# Mutating a nanobody against a bacterial adenylate cyclase: a worked example

The surface considered here lies on an adenylate cyclase from Eubacteriales, an enzyme of the family that makes cyclic AMP from ATP. It combines the greasy faces of several strands with one side of a helix and nearby loops, and charged groups are scattered around its edge.

Target sequence: MEIERKFLVKQLPDQLEQYQCKIIEQGYLSHNPTLRIRKSNENYLLTYKSKFGIGQDENRTAKVENEVEVPLNEESFLHLKAKTDNHMIVKKRYLIPLEEGLTAELDIFKEQLEGLRLVEVEFASEEAANRFVPPVWFGKDVSLDRRYTNGYLSTVDSYNF

The strands contribute Leu29, Leu35, Leu46, Tyr48 and the stretch from Glu67 to Pro71. The helix contributes Glu75, Ser76, His79, Leu80 and Lys83, and the loops contribute Ile54, Gln56, Leu72, Asn73 and Asp85. The binder was a nanobody, a single antibody domain that binds mainly through three loops, the CDRs. Its residues are numbered sequentially along the chain.

Starting binder sequence: QVQLVESGGGLVQPGGSLRLSCAASGFTSGILATSWVRQAPGEGFEWVSSIDRGGSILDGDSAKGRFTTSRDDAKNTLYLQMSNLQPEDTGVYYCATVSLDPYDKVRMSWGQGTQVTVSS

Backbone model:
């Protein structure tokens, strides 16, 4: 189960080069349910995400979904990449430690999404997600705004919203 | 378009063995890869192993050294031979496929799962 909150970025933190960074390329084979491929550095993954069996909670602040990830070899990734819908998303992800063992995943988008910056935090529980107080460099909470999902972002020709 | 039926689960003692089967039917010529995935009570899904169309096998950490994945193409059946089972291996075991349907769209199909319980 994936429990995360997502925010706009008010200002980039200083000295990003000190943090672990991943180059991510991802695309969608299905949007509902989500069937996604991702290359993260040299790791190739297939992800299935579904809300099947998860009750709706109107007070929920975090996105909650069932997630299954399975590895792919490079040949399978390239084969499936040719079958993706819409645009591949390319982004650089920085892993920035936060308090209480949390990690901020700062995404700087490239190509058709140049200018977009998002930060995500994954939580062990909904209670932890609800208690989270964002650092000052986080901006507006967009966790439940579908326009900032990677699925939606893969369908747009440019970032201008 | 692809139907999957798992079988072979059951109750075993620690250290025991089971052989799980996953029978595929329907449009099986489009299958690109088939995986074993498990879910322990109260937990998320864990990938166990995969086999691609060419027969190449990838094992997860839980499978290395204890589980063997194989396929019988004549029967369209995937197997998971599990040995030295421990209580932490308890859960529902699913097979799942990534396939192309007749319209060249990628689909993922799941079986209903088979329960494995490791308990004295």
């Amino acid at each position: 189960m994936e429990i995360e909150r997502k925010f706009l970025v008010k200002q980039l933190p200083d000295q990003l080069e000190q943090y672990q960074c991943k180059i991510i390329e991802q695309g969608y084979l299905s949007h509902n349910p989500t069937l996604r491929i991702r290359k993260s550095n040299e790791n190739y993954l297939l992800t299935y995400k579904s809300k099947f069996g998860i009750g709706q909670d109107e007070n929920r602040t975090a996105k909650v979904e069932n997630e299954v990830e399975v590895p792919l070899n490079e040949e399978s990734f390239l084969h499936l990449k040719a079958k993706t819908d819409n645009h591949m998303i390319v982004k650089k992800r920085y892993l920035i430690p936060l308090e209480e063992g949390l990690t901020a995943e700062l995404d700087i988008f490239k190509e058709q999404l140049e200018g977009l910056r998002l930060v995500e935090v994954e939580f062990a529980s909904e209670e932890a997600a609800n208690r989270f107080v964002p650092p000052v460099w986080f901006g507006k909470d967009v966790s439940l705004d579908r326009r900032y999902t990677n699925g939606y972002l893969s369908t747009v020709d440019s970032y201008n919203f | 378009q692809v139907q999957l039926v798992e079988s072979g689960g059951g109750l075993v003692q620690p250290g025991g063995s089971l052989r799980l089967s996953c029978a595929a039917s329907g449009f099986t010529s489009g299958i690109l890869a088939t995986s074993w995935v498990r879910q322990a009570p109260g937990e998320g899904f864990e990938w166990v192993s995969s086999i691609d169309r060419g027969g190449s096998i990838l094992d997860g950490d839980s499978a290395k050294g204890r589980f063997t994945t194989s396929r019988d193409d004549a029967k369209n059946t995937l197997y998971l031979q599990m040995s030295n089972l421990q209580p932490e291996d308890t859960g529902v075991y699913y097979c799942a496929t990534v396939s192309l349907d007749p319209y060249d769209k990628v689909r993922m199909s799941w079986g209903q799962g088979t329960q494995v319980t490791v308990s004295s």

The model could not place this starting design dependably on the target. Structures and outcomes alike were computed, so the effects described here are likely but have not been verified by experiment.

1. Candidate 1 carried p.Thr34Glu, in CDR1 of the binder. Its predicted affinity was about the same as that of the template, here the starting design, which was therefore kept. The mutation replaced a small polar side chain with a larger, negatively charged one. Neither version was placed dependably on the target, so no contact could be assigned to residue 34, and the contacts cannot explain the result.

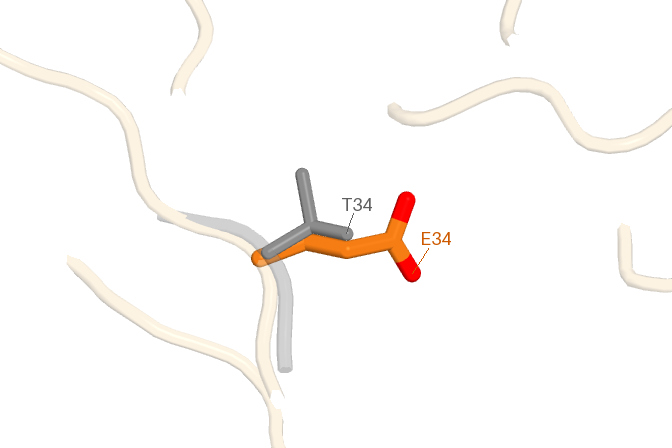
Close-up of p.Thr34Glu, with the old side chain in gray, the new one in orange and the target in blue; no target residue is close enough to be drawn. These views use one predicted model apiece and draw its polar contacts as dashes; a bond that most other predictions lack is treated as absent in the text.

2. Candidate 2 combined p.Val98Trp and p.Asp104Trp, both in CDR3. It was predicted to bind worse than the starting design, which remained the template. Two large aromatic rings replaced a small greasy side chain and an acidic one. With no dependable placement before or after, no contact could be credited or blamed. The added bulk, or the lost charge at 104, may have been unwelcome, but the pair does not show which change mattered.

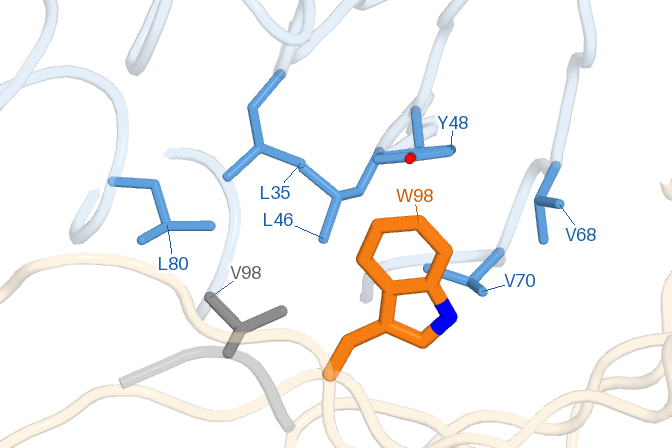
Close-up of p.Val98Trp, with target residues Leu35, Leu46, Tyr48, Val68, Val70 and Leu80.

3. Candidate 3 carried p.Val106Leu, also in CDR3. Predicted affinity was lower, and the starting design stayed on as the template. The change was conservative: one greasy side chain gave way to another that was slightly larger. Perhaps the space around residue 106 was too tight for the extra bulk, but the binder was still not dependably placed, so this remains a tentative reading.

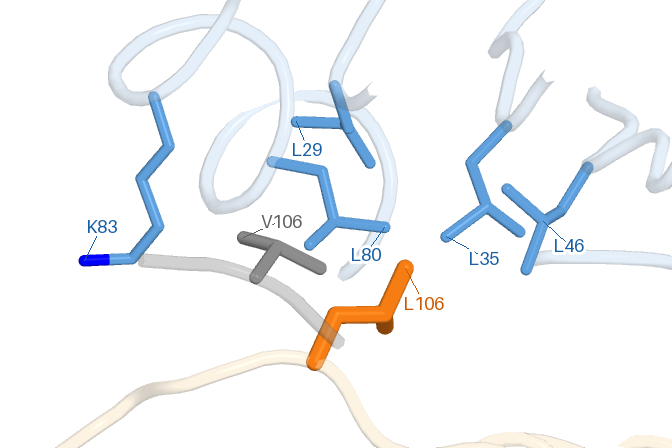
Close-up of p.Val106Leu, with target residues Leu29, Leu35, Leu46, Leu80 and Lys83.

4. Candidate 4 combined p.Ala33Tyr in CDR1 with p.Gly54Asp in CDR2. It was predicted to bind far better than the starting design and became the new template. The model now gave contacts for both residues. The side chain of Tyr33 formed a hydrogen bond to the backbone of the target's Pro71 and lay against Leu72 and Ser76, whereas Asp54 sat near Glu75, a residue of like charge. Tyrosine, both aromatic and polar, plausibly suited this mixed spot better than alanine's small methyl group. Asp54 had no favorable contact to explain a gain, but the two mutations were not separated, so neither can be given the credit.

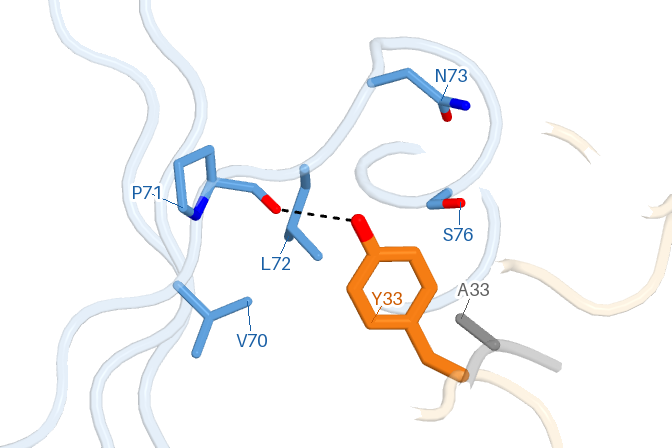
Close-up of p.Ala33Tyr, with target residues Val70, Pro71, Leu72, Asn73 and Ser76.

5. Candidate 5 added p.Thr28Ile, near the start of CDR1. It was predicted to bind better than the template and took its place, so Ile28 was carried forward along with Tyr33 and Asp54. The mutation exchanged a polar side chain for a greasy one of similar size. Residue 28 had no lasting contact with the target in either version. Any benefit was presumably indirect, and the contacts do not reveal its source.

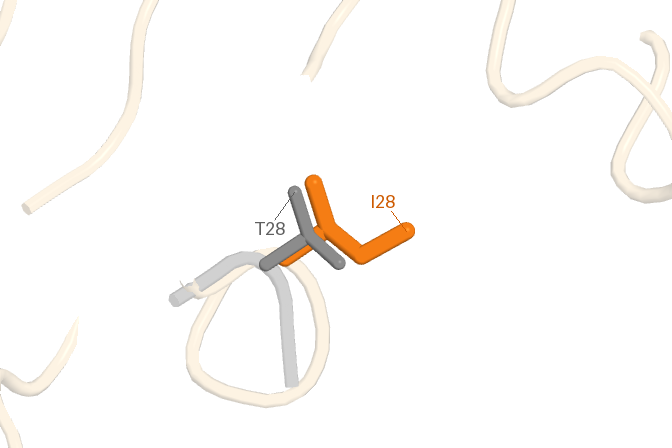
Close-up of p.Thr28Ile; no target residue is close enough to be drawn.

6. Candidate 6 carried p.Leu32Tyr in CDR1. It was predicted to bind worse, and the template was unchanged. Leu32 had rested against the target's His79. Tyr32 touched more of the helix, lying against Ser76, His79 and Leu80 and forming a hydrogen bond to His79. On contacts alone this looks like an improvement, so they do not explain the lower predicted affinity. A longer list of contacts does not guarantee a better binder.

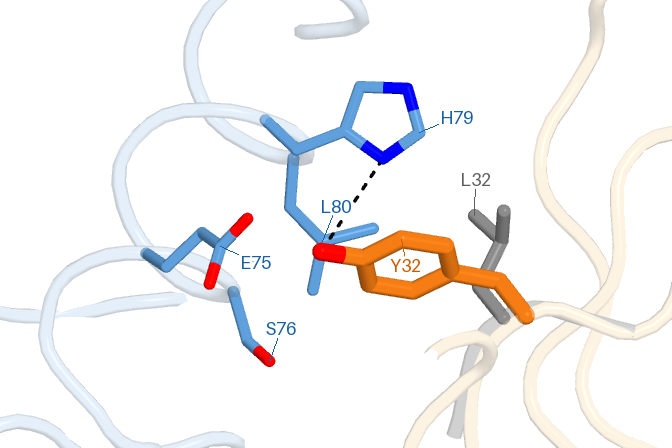
Close-up of p.Leu32Tyr, with target residues Glu75, Ser76, His79 and Leu80.

7. Candidate 7 combined p.Leu58Phe in CDR2 with p.Leu100Gln in CDR3. Its predicted affinity was far lower, and the template was retained. In the template, Leu58 lay against Pro71 and Leu100 against the greasy part of Lys83. The candidate lost its dependable placement, and neither contact could be assigned any longer. A bulkier ring at 58, a polar group in place of a greasy one at 100, or both may have been at fault; the pair leaves this open.

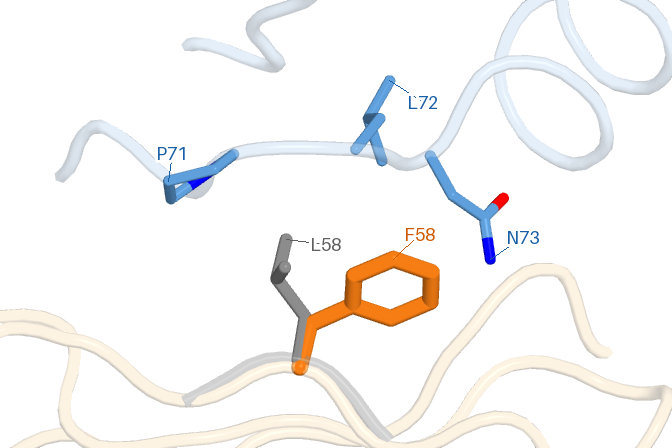
Close-up of p.Leu58Phe, with the variant laid onto the earlier design's pose and target residues Pro71, Leu72 and Asn73.

8. Candidate 8 carried p.Lys105His in CDR3. It was predicted to bind worse than the template, which stayed in place. Lys105 had formed a salt bridge with the target's Asp85, and His105 made no lasting contact. Histidine is shorter than lysine and often uncharged near neutral pH, so it was probably a poorer partner for an acidic residue.

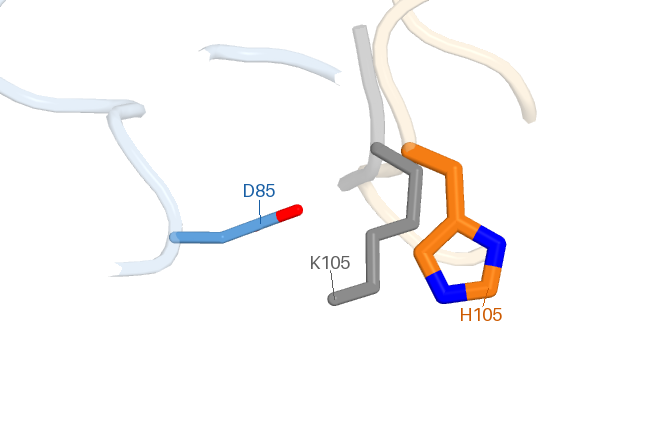
Close-up of p.Lys105His, with target residue Asp85.

9. Candidate 9 combined p.Tyr33Trp in CDR1 with p.Arg53Lys in CDR2. Predicted affinity fell far below that of the template, which was not replaced. Trp33 kept its contact with Leu72 and gained Leu46 and Leu80, but it lost Ser76 and the hydrogen bond to the backbone of Pro71. Lys53 lost the hydrogen bond that Arg53 had made to His79. Asp52 also moved out of range of Glu75. The lost polar contacts may have outweighed the added greasy ones, though the share of each mutation is unknown.

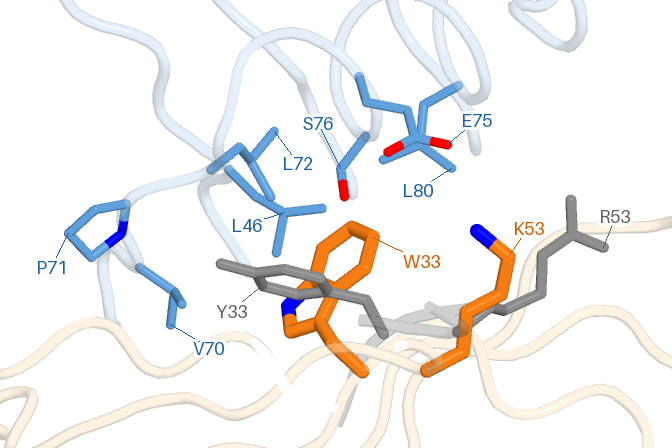
Close-up of p.Tyr33Trp and p.Arg53Lys, with target residues Leu46, Val70, Pro71, Leu72, Glu75, Ser76 and Leu80.

10. Candidate 10 carried p.Met108Ile, late in CDR3. This single change was predicted to bind far worse, leaving the template as it was. Met108 had rested against Leu35, Leu46 and Tyr48 on the target's strands, whereas Ile108 kept only Tyr48. The salt bridge between Lys105 and Asp85 disappeared as well. Both side chains are greasy, so polarity was not the issue; the shorter, branched isoleucine probably filled the greasy patch less well.

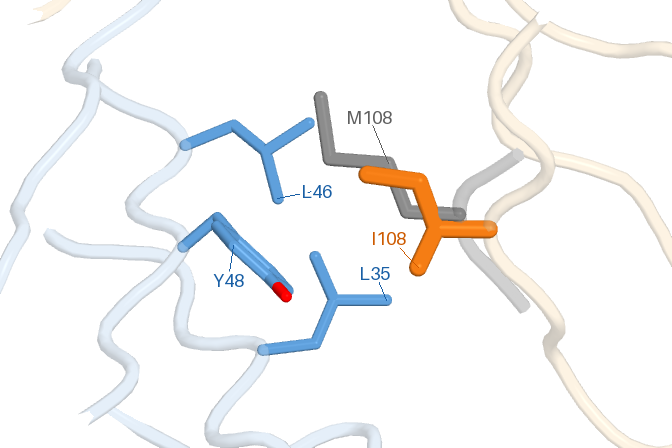
Close-up of p.Met108Ile, with target residues Leu35, Leu46 and Tyr48.

11. Candidate 11 combined p.Leu58Ile in CDR2 with p.Val106Trp in CDR3. It was predicted to bind far worse, and the template was kept. Leu58 had lain against Pro71, and Val106 against Leu29, Leu80 and Lys83. Neither set of contacts could be assigned in the candidate, which had no dependable placement. The large ring at 106 is a plausible cause, since valine is much smaller, but the change at 58 cannot be excluded.

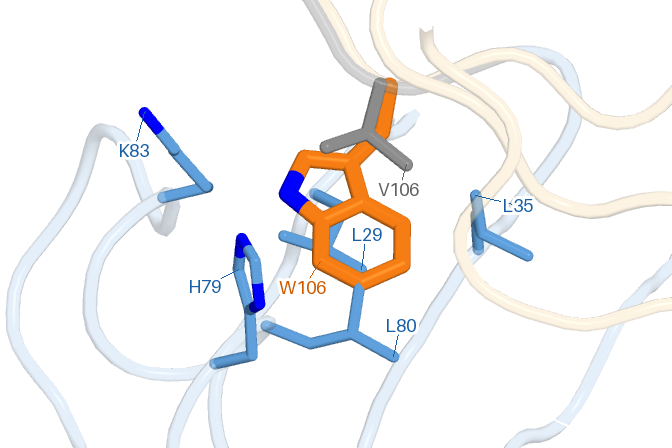
Close-up of p.Val106Trp, with the variant laid onto the earlier design's pose and target residues Leu29, Leu35, His79, Leu80 and Lys83.

12. Candidate 12 combined p.Asp52Lys and p.Arg53Lys, neighbors in CDR2. Predicted affinity was again far lower, and the template did not change. Asp52 had formed a hydrogen bond to Asn73 while sitting near the like-charged Glu75, and Arg53 had formed one to His79. A lysine at 52 might have been expected to suit Glu75, yet the dependable placement was lost. Losing the Asn73 contact may have contributed, but the two mutations were not tested apart.

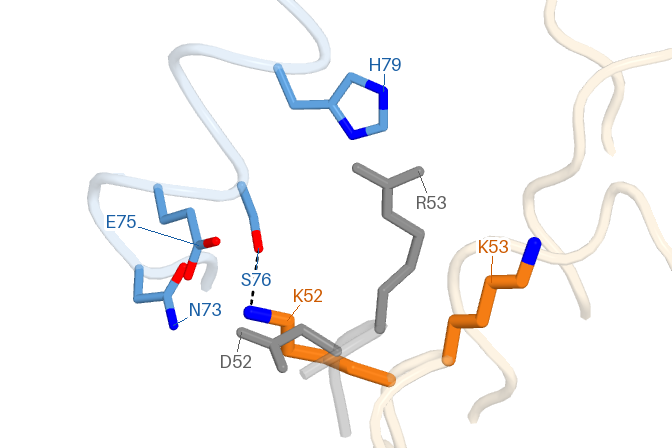
Close-up of p.Asp52Lys and p.Arg53Lys, with target residues Asn73, Glu75, Ser76 and His79.

13. Candidate 13 carried p.Arg53Glu in CDR2. Its predicted affinity roughly matched that of the template, which was retained. Arg53 had formed a hydrogen bond to His79; Glu53 made only slight contact with it. Even reversing the charge cost little, which suggests that this hydrogen bond contributed little to predicted binding.

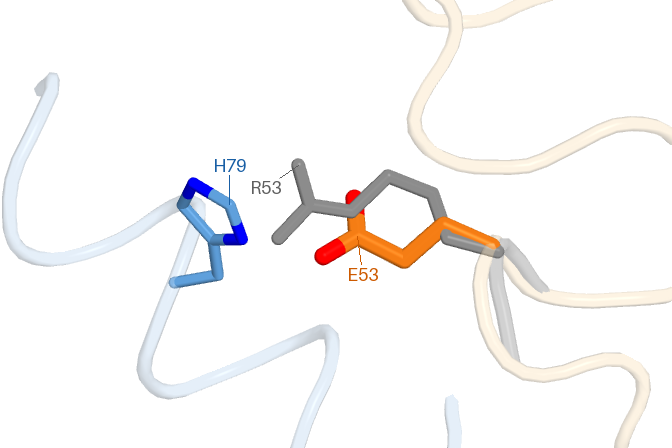
Close-up of p.Arg53Glu, with target residue His79.

14. Candidate 14 combined p.Ser35Tyr, at the end of CDR1, with p.Met108Val in CDR3. It was predicted to bind far worse than the template, which remained in use. Ser35 had touched Val70 only lightly, and Tyr35 had no lasting contact. Val108 kept Leu35 and Tyr48 but lost Leu46. Elsewhere, Val106 gained a contact with Leu35, and Asp52 lost its hydrogen bond to Asn73. The smaller side chain at 108 probably filled the greasy patch less fully, though the bulk added at 35 may also have done harm.

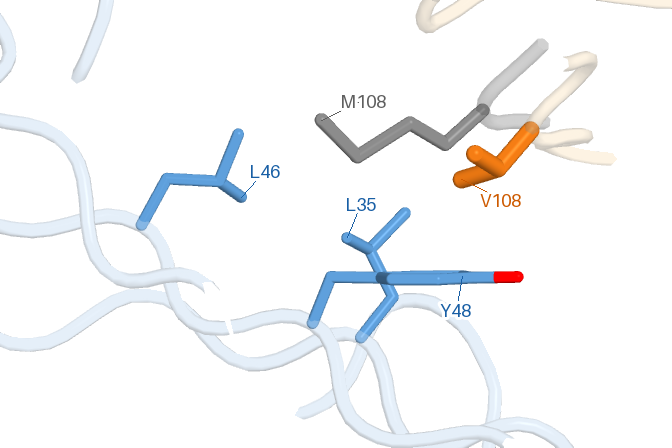
Close-up of p.Met108Val, with target residues Leu35, Leu46 and Tyr48.

15. Candidate 15 carried p.Thr34Glu, the mutation of candidate 1, now on a template with Ile28, Tyr33 and Asp54. This time it was predicted to bind better, and it became the new template. Residue 34 had no lasting contact with the target before or after. Nearby, Arg53 came to rest against His79 while Leu32 moved away from it. These shifts hint at an indirect effect but do not account for the gain. The same mutation can evidently score differently on a different background.

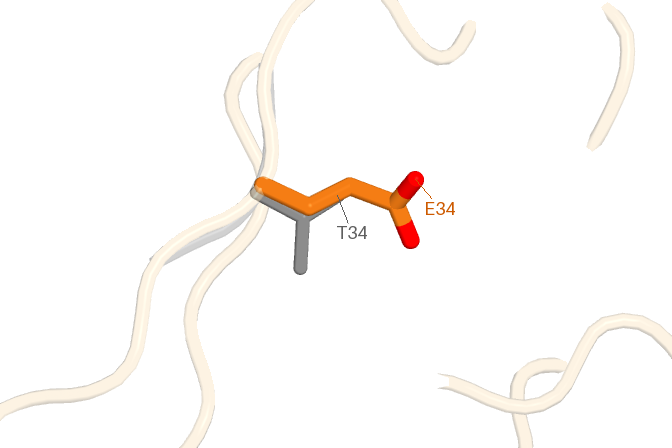
Close-up of p.Thr34Glu on the later template; no target residue is close enough to be drawn.

16. Candidate 16 carried p.Ser29Arg in CDR1. Predicted affinity was essentially unchanged, and the mutation was not carried forward. Neither the small serine nor the long, positively charged arginine had a lasting contact with the target. The only recorded shift was that Tyr94, in the binder's framework, came to lie against the target's Gly55. Residue 29 appeared to sit outside the working interface.

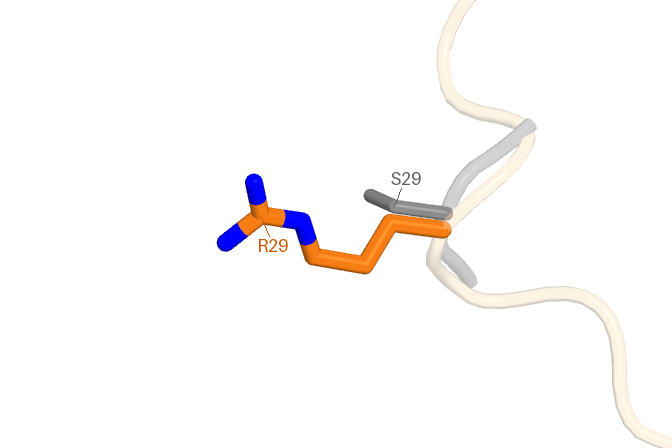
Close-up of p.Ser29Arg; no target residue is close enough to be drawn.

The best design was therefore candidate 15, which differed from the starting design by p.Thr28Ile, p.Ala33Tyr, p.Thr34Glu and p.Gly54Asp. It was predicted to bind far better than the starting design, although its modelled interface was only moderately certain.

Best binder sequence: QVQLVESGGGLVQPGGSLRLSCAASGFISGILYESWVRQAPGEGFEWVSSIDRDGSILDGDSAKGRFTTSRDDAKNTLYLQMSNLQPEDTGVYYCATVSLDPYDKVRMSWGQGTQVTVSS

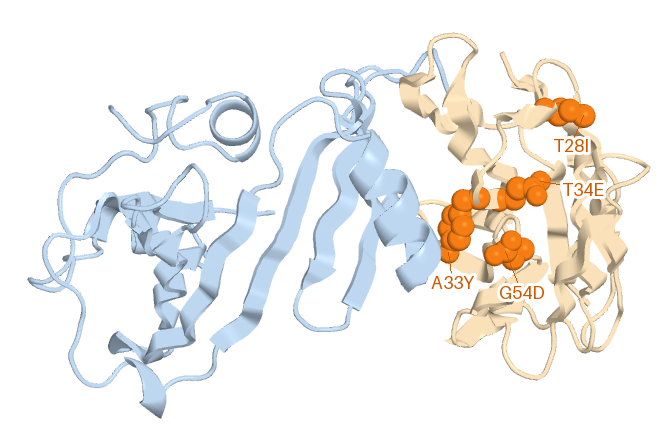
The whole complex, with the target in pale blue, the binder in pale orange and the side chains that differ from the start as orange spheres.

What this target wants from a binder, as far as the predictions go, is a greasy CDR3 core with a few well-placed polar contacts around it. Position 108 favored methionine, which reached Leu35, Leu46 and Tyr48; isoleucine alone, and valine in a pair, fared far worse. Position 106 favored valine, since leucine did worse and tryptophan belonged to a failing pair. Leucine is the safer choice at 58 and 100, although its replacements there were tested only in pairs. Position 105 favored lysine, facing Asp85.

At position 33 the predictions favored tyrosine, which combines an aromatic ring with a hydrogen bond to the backbone of Pro71, though its gain came together with Asp54 and its loss to tryptophan together with Lys53. Aspartate at 52 met Asn73 and is worth keeping, despite the nearby Glu75. Position 53 tolerated glutamate, while lysine appeared there only in failing pairs. Isoleucine at 28 and glutamate at 34 helped without touching the target, the latter only on the later template.

The framework residues Val37, Phe45, Trp47, Tyr94 and Trp110 also lay against the target, mostly on its greasy strands, but none was varied. The predictions advise against extra bulk at 106, shorter side chains at 108, and judging a mutation by its number of contacts alone.